The target is carbamate kinase.

Target sequence: MAKIVVALGGNALGNTPEEQREIVKKTAKGLVDIVAKGHKLVICHGNGPQVGMINLGFSLASKIDKTISQIPFPECVSMSQGYIAYHLQQALQ

Starting binder: GKFYHGFGIIFLYDFDEDFEKAFRELADVFSVIRDREKLKEKFREIFSKLKDDVKFLSDDDGKIDELSLSEFVEVMADIFLDAYNFFEKYQ

The predicted pose of the binder on its target:
Amino acid sequence: MAKIVVALGGNALGNTPEEQREIVKKTAKGLVDIVAKGHKLVICHGNGPQVGMINLGFSLASKIDKTISQIPFPECVSMSQGYIAYHLQQALQ
Amino acid sequence: GKFYHGFGIIFLYDFDEDFEKAFRELADVFSVIRDREKLKEKFREIFSKLKDDVKFLSDDDGKIDELSLSEFVEVMADIFLDAYNFFEKYQ
């Protein structure tokens, strides 16, 4: 059993949530054998482009439709981290 | 999983105290050290404290590559600096 730390580089994450979801699924498939062998795994990832896209999208939408609020960066960070973690957990089950 | 401001760290299993301490120190560095070489030096310090049975990997389009500590530190610095630059652009 080994302890493994994996870094996901920013260039590998794509620009859209759909691209990001597919990239995360590819990463999880590459890691399945490591998890199946009982190795301990930590995944480190950036989320700058994802956070920025979420923030920009709501900022633009709020200018067009007053029922849509701007979403502050901390909330956008939580949104991106949440869905990335969800996809990784599902792919590794 | 645990989440840190500006980047994400996901623990799939429980880790010992040394690992958790190292990743807490990593989170404490975020937005404090912005110089690339100082970041790399700090990351090297943090990760060198881990035991010899630790392996560092990176993912490139689904291909998992094993990295030396020096190579891993470069990737980690890229992650932090990209986050810093991105958030500065939108503040």
């Amino acid at each position: 059993m080994a302890k493994i730390v994996v870094a996901l580089g920013g260039n590998a994450l794509g620009n859209t949530p759909e691209e990001q979801r597919e990239i995360v699924k590819k990463t999880a498939k590459g890691l399945v054998d490591i998890v199946a062998k009982g190795h301990k795994l930590v995944i480190c990832h950036g989320n700058g482009p994802q956070v920025g896209m979420i923030n920009l999208g709501f900022s633009l939408a709020s200018k067009i439709d007053k029922t849509i609020s701007q979403i502050p960066f901390p909330e956008c960070v939580s949104m991106s981290q949440g869905y990335i973690a969800y996809h990784l957990q599902q792919a590794l089950q | 999983g645990k989440f840190y401001h500006g980047f994400g760290i996901i623990f799939l299993y429980d880790f010992d105290e040394d690992f958790e301490k190292a990743f807490r120190e990593l989170a404490d560095v975020f937005s404090v050290i912005r110089d690339r070489e100082k970041l790399k030096e700090k990351f090297r310090e943090i990760f060198s404290k881990l035991k010899d049975d630790v392996k560092f990997l990176s993912d490139d389009d689904g291909k998992i590559d094993e990295l030396s500590l020096s190579e891993f530190v470069e990737v980690m610095a890229d992650i932090f600096l990209d986050a810093y630059n991105f958030f500065e652009k939108y503040q």

All structures and binding effects described here come from computation, not experiment.

## Candidate 1

With Ile10Thr and Leu57Phe, the starting binder is predicted to bind better. In the binder's first strand, Thr10 gives up isoleucine's backbone bond to target Ile43 and its packing on His45, Ala85 and Leu88. In the second, Phe57 keeps leucine's backbone pairing and offers a larger hydrophobic surface to target Ile4 and Val6, which may help. Neither mutation can be credited alone. Both enter the template, the best design so far.

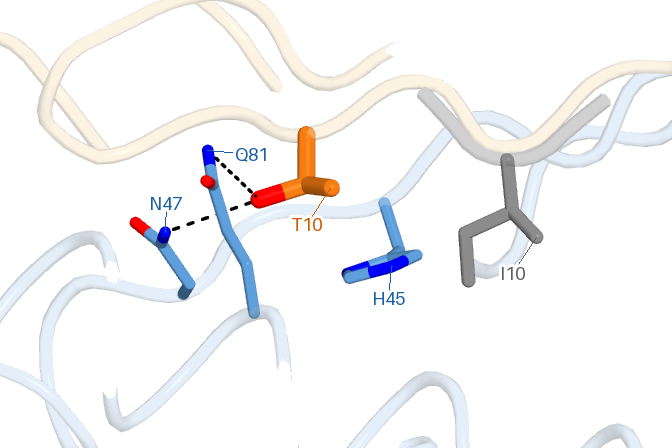
Ile10Thr near target His45 and Gln81, with the old binder overlaid on the new pose (old side chain gray, new orange, target blue). Only one of the repeated predictions is pictured each time, with dashes for its possible hydrogen bonds; only those that persist from model to model count as bonds in the text.

## Candidate 2

Gly8Gln and Ala27Asn leave predicted binding about the same. Where glycine barely reaches the target, first-strand Gln8 hydrogen-bonds to the backbones of target His45 and Gln81. Binder position 27, in the first helix, makes no lasting contact either way. The new bonds bring no net gain, and the template stays.

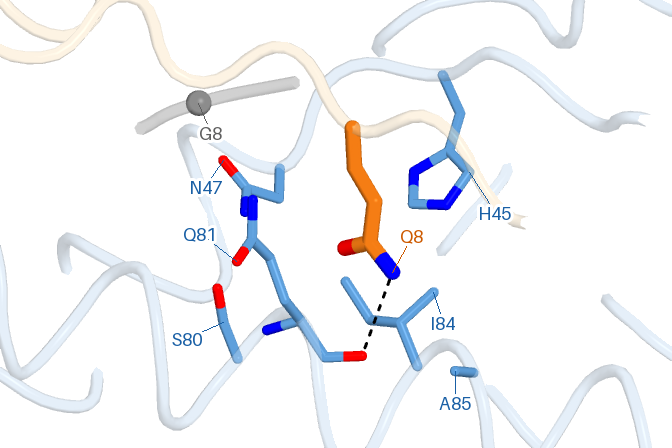
Gly8Gln near target His45 and Gln81, with the old binder overlaid on the new pose.

## Candidate 3

Val54Asp, Phe57Glu and Ser58Val, all in the second strand, are predicted to impair binding. Glu57 loses the ring's packing on target Ile4 and Val6, and backbone pairing with target Val5 and Ala7 passes to Asp54 and Val58. Val58 adds packing, but acidic residues probably suit this hydrophobic stretch poorly. The template is unchanged.

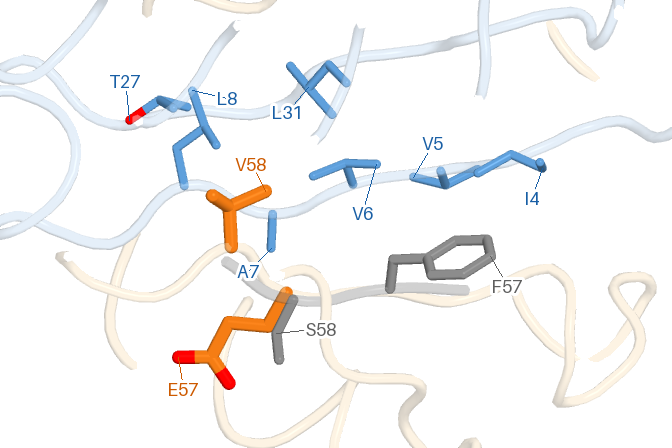
Ser58Val and Phe57Glu beside target Ile4 through Leu8.

## Candidate 4

Asp59Ser with Phe86Tyr makes little difference to predicted binding. The binder's loop residue 59 keeps its hydrogen bonds to target Ala7 and Thr27, though the smaller serine packs less. In the third helix, Tyr86 stays on target Gly48 and trades Gly52 for Pro49. Neither mutation is kept.

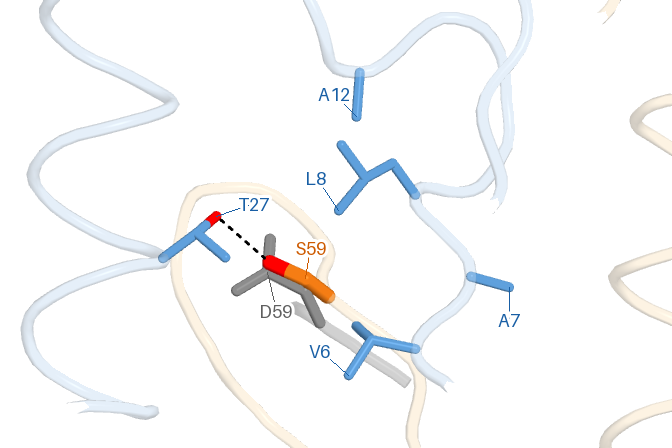
Asp59Ser near target Ala7, Leu8 and Thr27.

## Candidate 5

Predicted binding holds steady with Phe7Leu and Asp53Gly. Binder position 7 only grazes the target with either residue. Gly53 retains aspartate's bond to target Lys3, a backbone interaction that needs no side chain. The template stays.

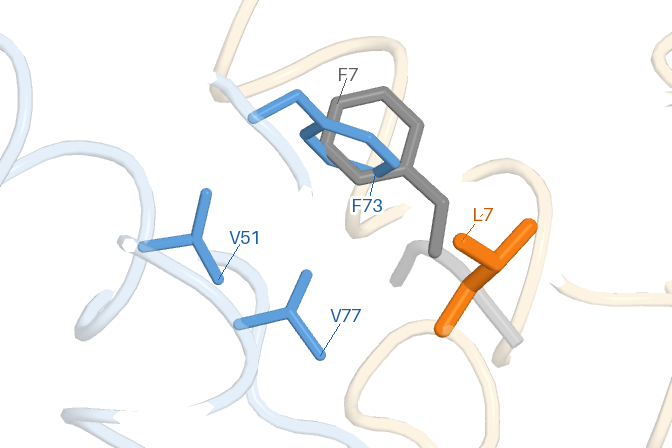
Phe7Leu near target Val51, Phe73 and Val77.

## Candidate 6

The binder carrying Phe57Glu and Gly62Ala is predicted to bind worse. Glu57 preserves the backbone pairing but loses target Val6, plausibly a poor exchange of a hydrophobic ring for a charge. In the following loop, Ala62 packs on target Lys26, while binder Asp61 loses its salt bridge to that lysine. Both mutations are dropped.

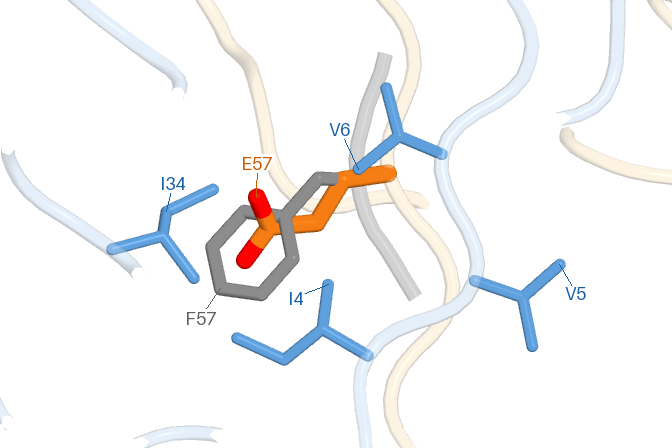
Phe57Glu beside target Ile4, Val6 and Ile34.

## Candidate 7

Tyr13Phe, Lys55Arg and Phe72Trp have no clear effect on predicted binding. The binder's loop residue Phe13 gains packing on target Val35, and Arg55 repeats lysine's contacts. In the third helix, Trp72 extends the ring's coverage from target Val5 and Ala7 to Val6 and Cys44. Lost salt bridges to target Lys3 and Lys40 may offset this. The template stands.

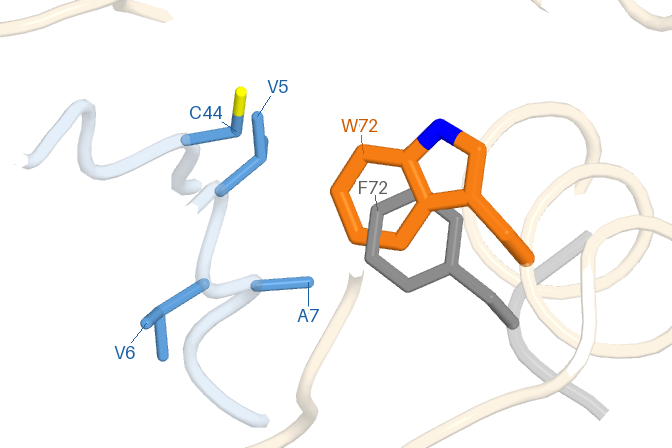
Phe72Trp against target Val5, Val6, Ala7 and Cys44.

## Candidate 8

Together, Phe56Asp, Ile79Leu and Phe86Lys are predicted to impair binding. Second-strand Asp56 largely loses phenylalanine's packing on target Val5. In the third helix, Leu79 moves from target His45 to Cys44, and Lys86 barely meets the Gly48 region where the ring lay. Lost hydrophobic cover is a likely cost, and none of these is kept.

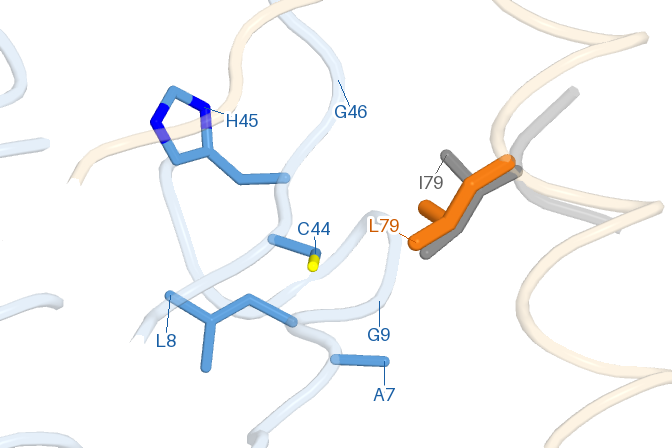
Ile79Leu near target Cys44 and His45.

## Candidate 9

With Tyr4His, Asp14Leu, Asp16Tyr and Val54Asp, the design is predicted to bind worse. No reliable complex emerges, so its contacts cannot be read. In the template, loop residue Asp16 forms salt bridges with target Lys3 and Lys40, which tyrosine cannot do, and Val54 packs on Lys3. Either loss could matter. The template remains.

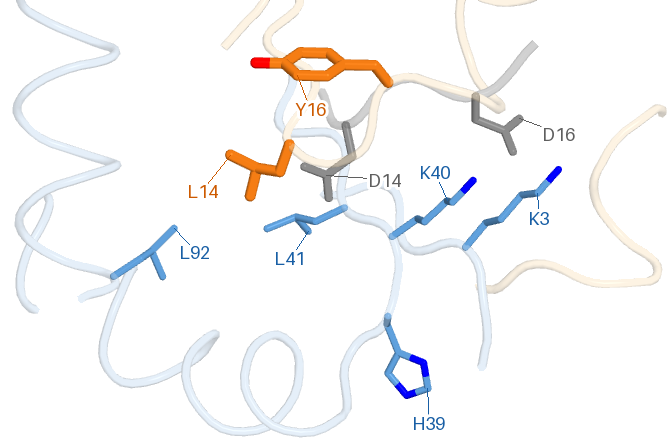
Asp16Tyr and Asp14Leu overlaid on the template's pose, near target Lys3 and Lys40.

## Candidate 10

Asp53Ile, Lys55Leu, Phe86Glu and Phe87Tyr are predicted to improve binding. Ile53 and Leu55 exchange backbone bonds for side-chain packing, both on target Val5, which suits their hydrophobic character. The binder's second strand appears to slip by one residue: Asp52 and Val54 take over the pairing with target Lys3 and Val5, and Phe56 now faces target Ile4, Val6 and Ile34.

In the third helix, Glu86 still packs on target Gly48, and Tyr87 begins to brush target Phe73. The four mutations enter the template together, their separate shares unknown.

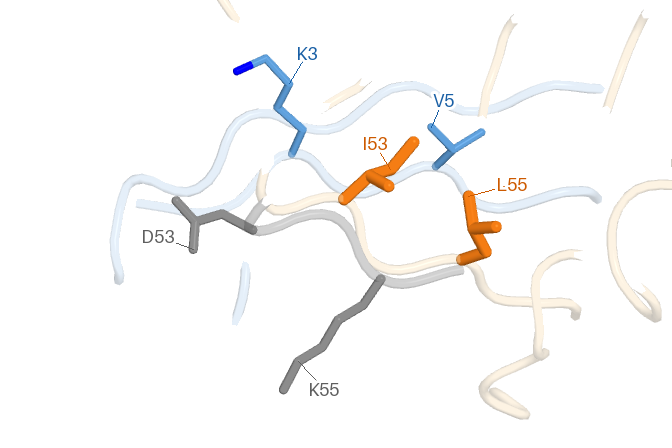
Asp53Ile and Lys55Leu beside target Lys3 and Val5, with the old binder overlaid on the new pose.

## Candidate 11

Asp52Gly plus Phe56Gln is predicted to impair binding. Gly52, in the loop before the binder's second strand, loses the backbone bond to target Lys3. Gln56 keeps its pairing but no longer reaches target Ile34. A looser strand entrance and a polar group on a hydrophobic patch could both contribute. The template is retained.

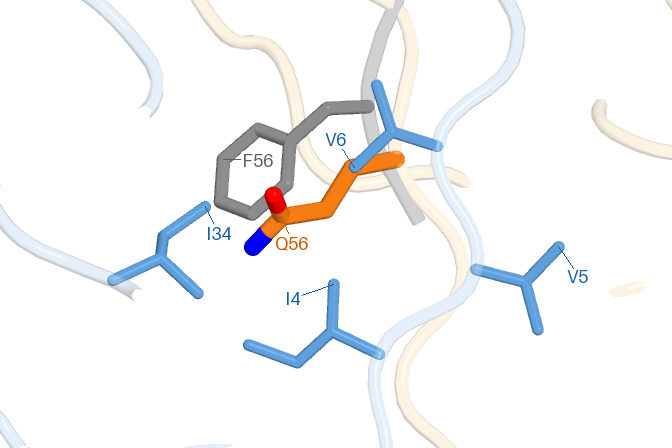
Phe56Gln beside target Ile4, Val6 and Ile34.

## Candidate 12

Phe23Leu, Ser58Ala and Phe72Ile yield a design predicted to bind far worse. First-helix Leu23 holds target Val42 but loses Cys44, and third-helix Ile72 loses target Val5 and barely reaches Ala7. Ala58 keeps its backbone pairing but lacks the hydroxyl that bonded to target Thr27. Shrinking both rings probably leaves the target's strands poorly covered. All three are discarded.

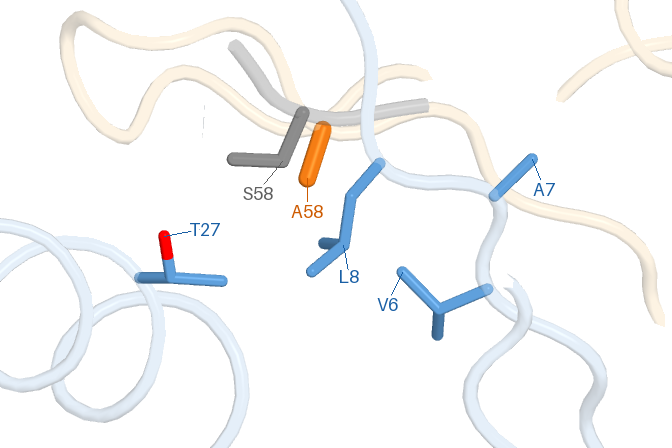
Ser58Ala near target Ala7 and Thr27.

## Candidate 13

A binder with Phe47Val and Ala83Ser is predicted to bind better. Second-helix position 47 goes from slight contact with target Val5 to nothing steady. In the third helix, where alanine only skims target Gly46, Ser83 packs on it and hydrogen-bonds to the backbone of Asn47 and Gly48. A small hydroxyl seems well suited to this glycine-rich turn, though its effect is not isolated. Both mutations join the template.

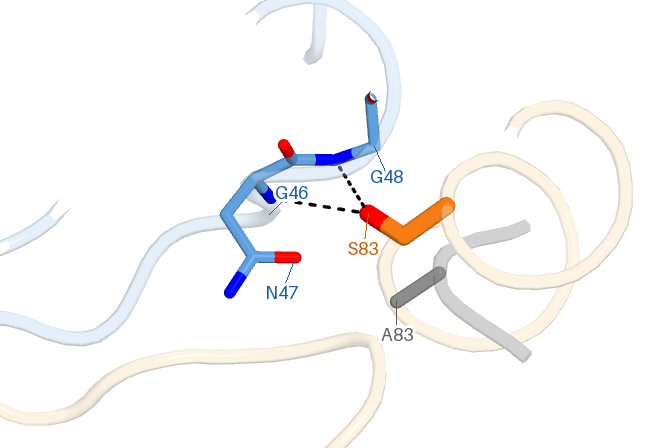
Ala83Ser beside target Gly46, Asn47 and Gly48.

## Candidate 14

Lys2Pro, Tyr4Pro and Tyr13Asp are predicted to improve binding. The prolines, in the binder's opening loop, make little or no contact, though they may stiffen it. After the first strand, Asp13 replaces a barely engaged tyrosine, packs on target Lys40 and hydrogen-bonds to the backbone of target Leu41. Its negative charge plausibly suits the nearby lysine. All three are carried forward.

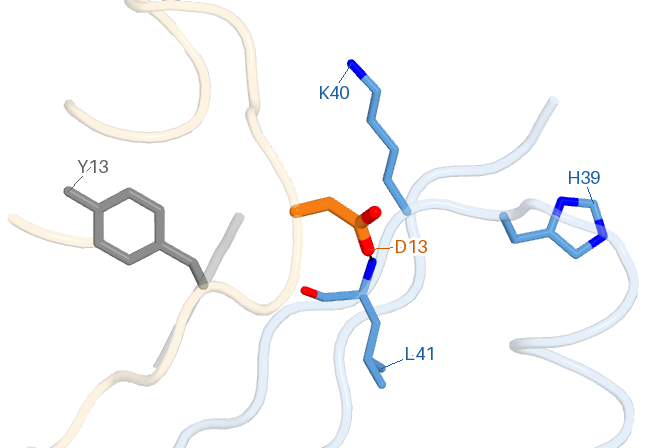
Tyr13Asp near target Lys40 and Leu41, with the old binder overlaid on the new pose.

## Candidate 15

Phe72Tyr and Val75Leu, both in the third helix, leave predicted binding essentially unchanged. Tyr72 packs on target Val5 as phenylalanine does, consistent with this site accepting different aromatic rings. Leu75 loses only valine's faint contact with target Ala7. The template stays.

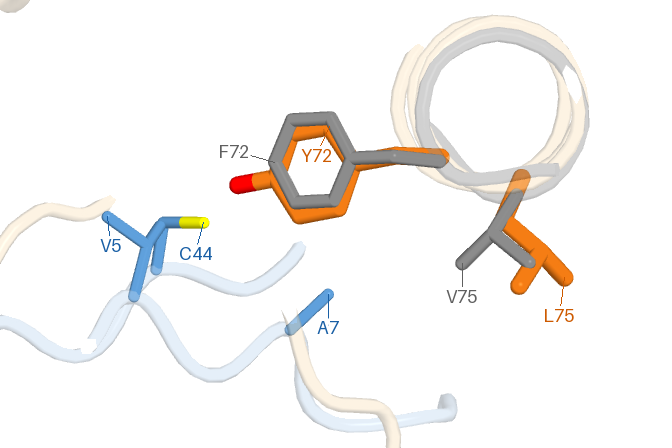
Phe72Tyr and Val75Leu near target Val5, Ala7 and Cys44.

## Candidate 16

With Gly62Ala and Ser83Thr, the binder is predicted to bind about as well. Ala62 loses glycine's marginal contacts around target Lys26. Thr83 gives up serine's hydrogen bonds to target Asn47 and Gly48 with no evident penalty, so those bonds may not be essential. Neither mutation is adopted.

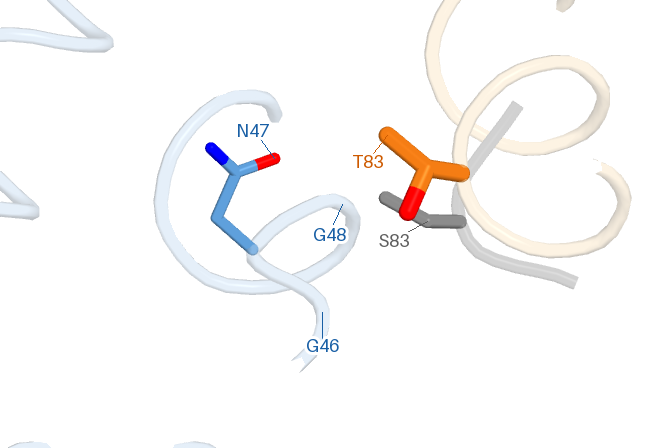
Ser83Thr beside target Gly46, Asn47 and Gly48.

## Candidate 17

The pair Gly6Phe and Asp18Phe is predicted to improve binding. In the opening loop, where glycine hardly meets the target, Phe6 packs on target Phe73, a natural partner for an aromatic ring. First-helix position 18 has no stable contact before or after, so Phe6 is the likelier contributor, although it is not tested alone. Both become part of the template.

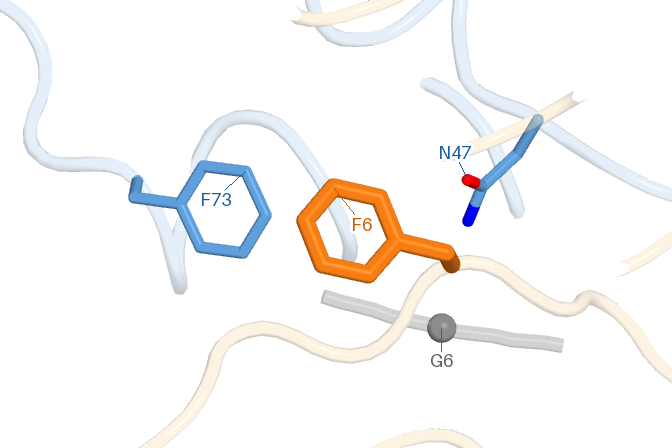
Gly6Phe near target Asn47 and Phe73.

## Candidate 18

Thr10His combined with Ser58Asp is predicted to impair binding. His10 keeps the template's pairing with target Ile43 and adds hydrogen bonds to His45 and Gln81, while Asp58 stays paired with target Ala7 and Gly9. However, binder Phe7 loses its packing on target Cys44 and His45, and binder Ile9 loses its bond to Gln81. The larger histidine may disturb its neighbors. The template is kept.

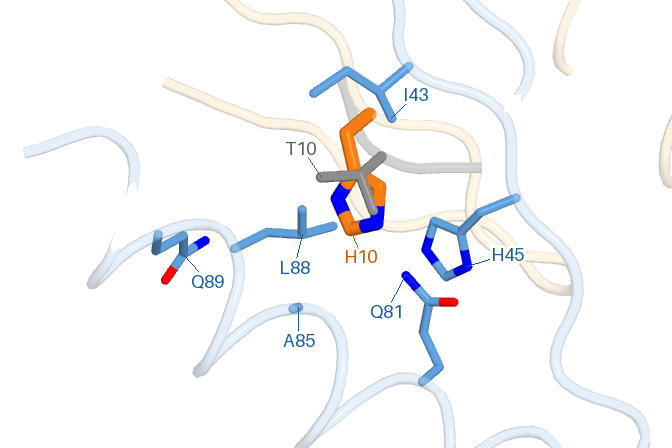
Thr10His among target Ile43, His45, Gln81 and Ala85.

## Candidate 19

His5Ile, Thr10Ile and Ser58Asp give a binder predicted to bind worse. Loop position 5 stays peripheral, Ile10 adds packing on target His45, and Asp58 keeps its backbone bonds. Elsewhere, binder Phe56 loses target Ile34, and binder Ile9 again loses Gln81. Ser58Asp is shared with the previous candidate, making it a suspect, though its own contacts do not explain the decline. The template stays.

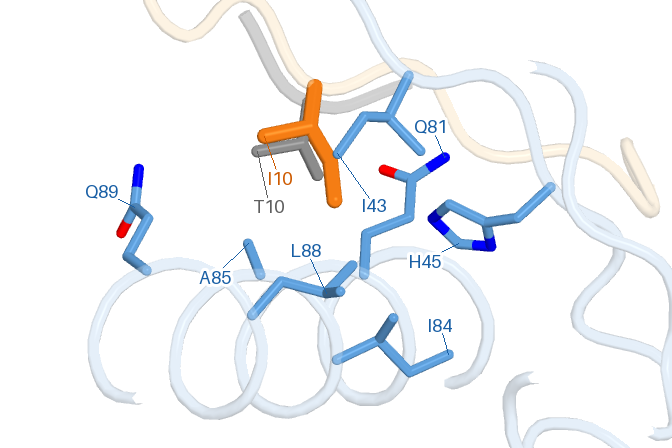
Thr10Ile among target Ile43, His45, Ala85 and Leu88.

## The final design

Candidate 17 is the best overall and is predicted to bind far better than the starting binder. It combines the mutations of candidates 1, 10, 13, 14 and 17.

Final binder: GPFPHFFGITFLDDFDEFFEKAFRELADVFSVIRDREKLKEKFREIVSKLKDIVLFFSDDDGKIDELSLSEFVEVMADIFLDSYNEYEKYQ

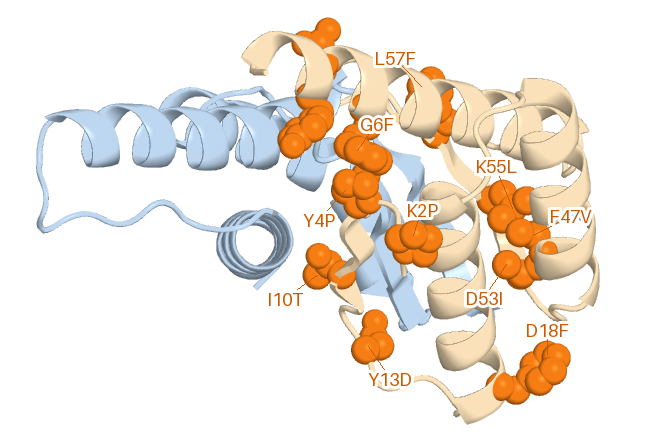
The final complex, with the target pale blue, the binder pale orange and side chains that differ from the start as orange spheres.

## What the target wants

The predictions favor a binder that pairs with two target strands and covers their hydrophobic faces. Binder positions 8, 10 and 12 bond to the backbone of target His45, Ile43 and Leu41, while positions 52, 54, 56 and 58 follow target Lys3 through Gly9.

Along the binder's second strand, the favored side chains are hydrophobic from 53 to 57, notably Phe56 against target Ile4, Val6 and Ile34. Aromatic rings at binder positions 23 and 72 cover target Val42 and Val5, with phenylalanine, tyrosine and tryptophan all tolerated at 72. Binder Phe6 and Tyr87 meet target Phe73. Small hydroxyl-bearing residues are favored at binder positions 10, 58 and 83, and aspartate fits at 13 and 61, beside target Lys40 and Lys26.

The predictions argue against acidic or polar replacements at binder positions 54, 56 and 57, shrinking the rings at 23 and 72 together, and replacing Ser58. These preferences are inferred from mutations made in groups, and added contacts alone do not reliably improve predicted binding.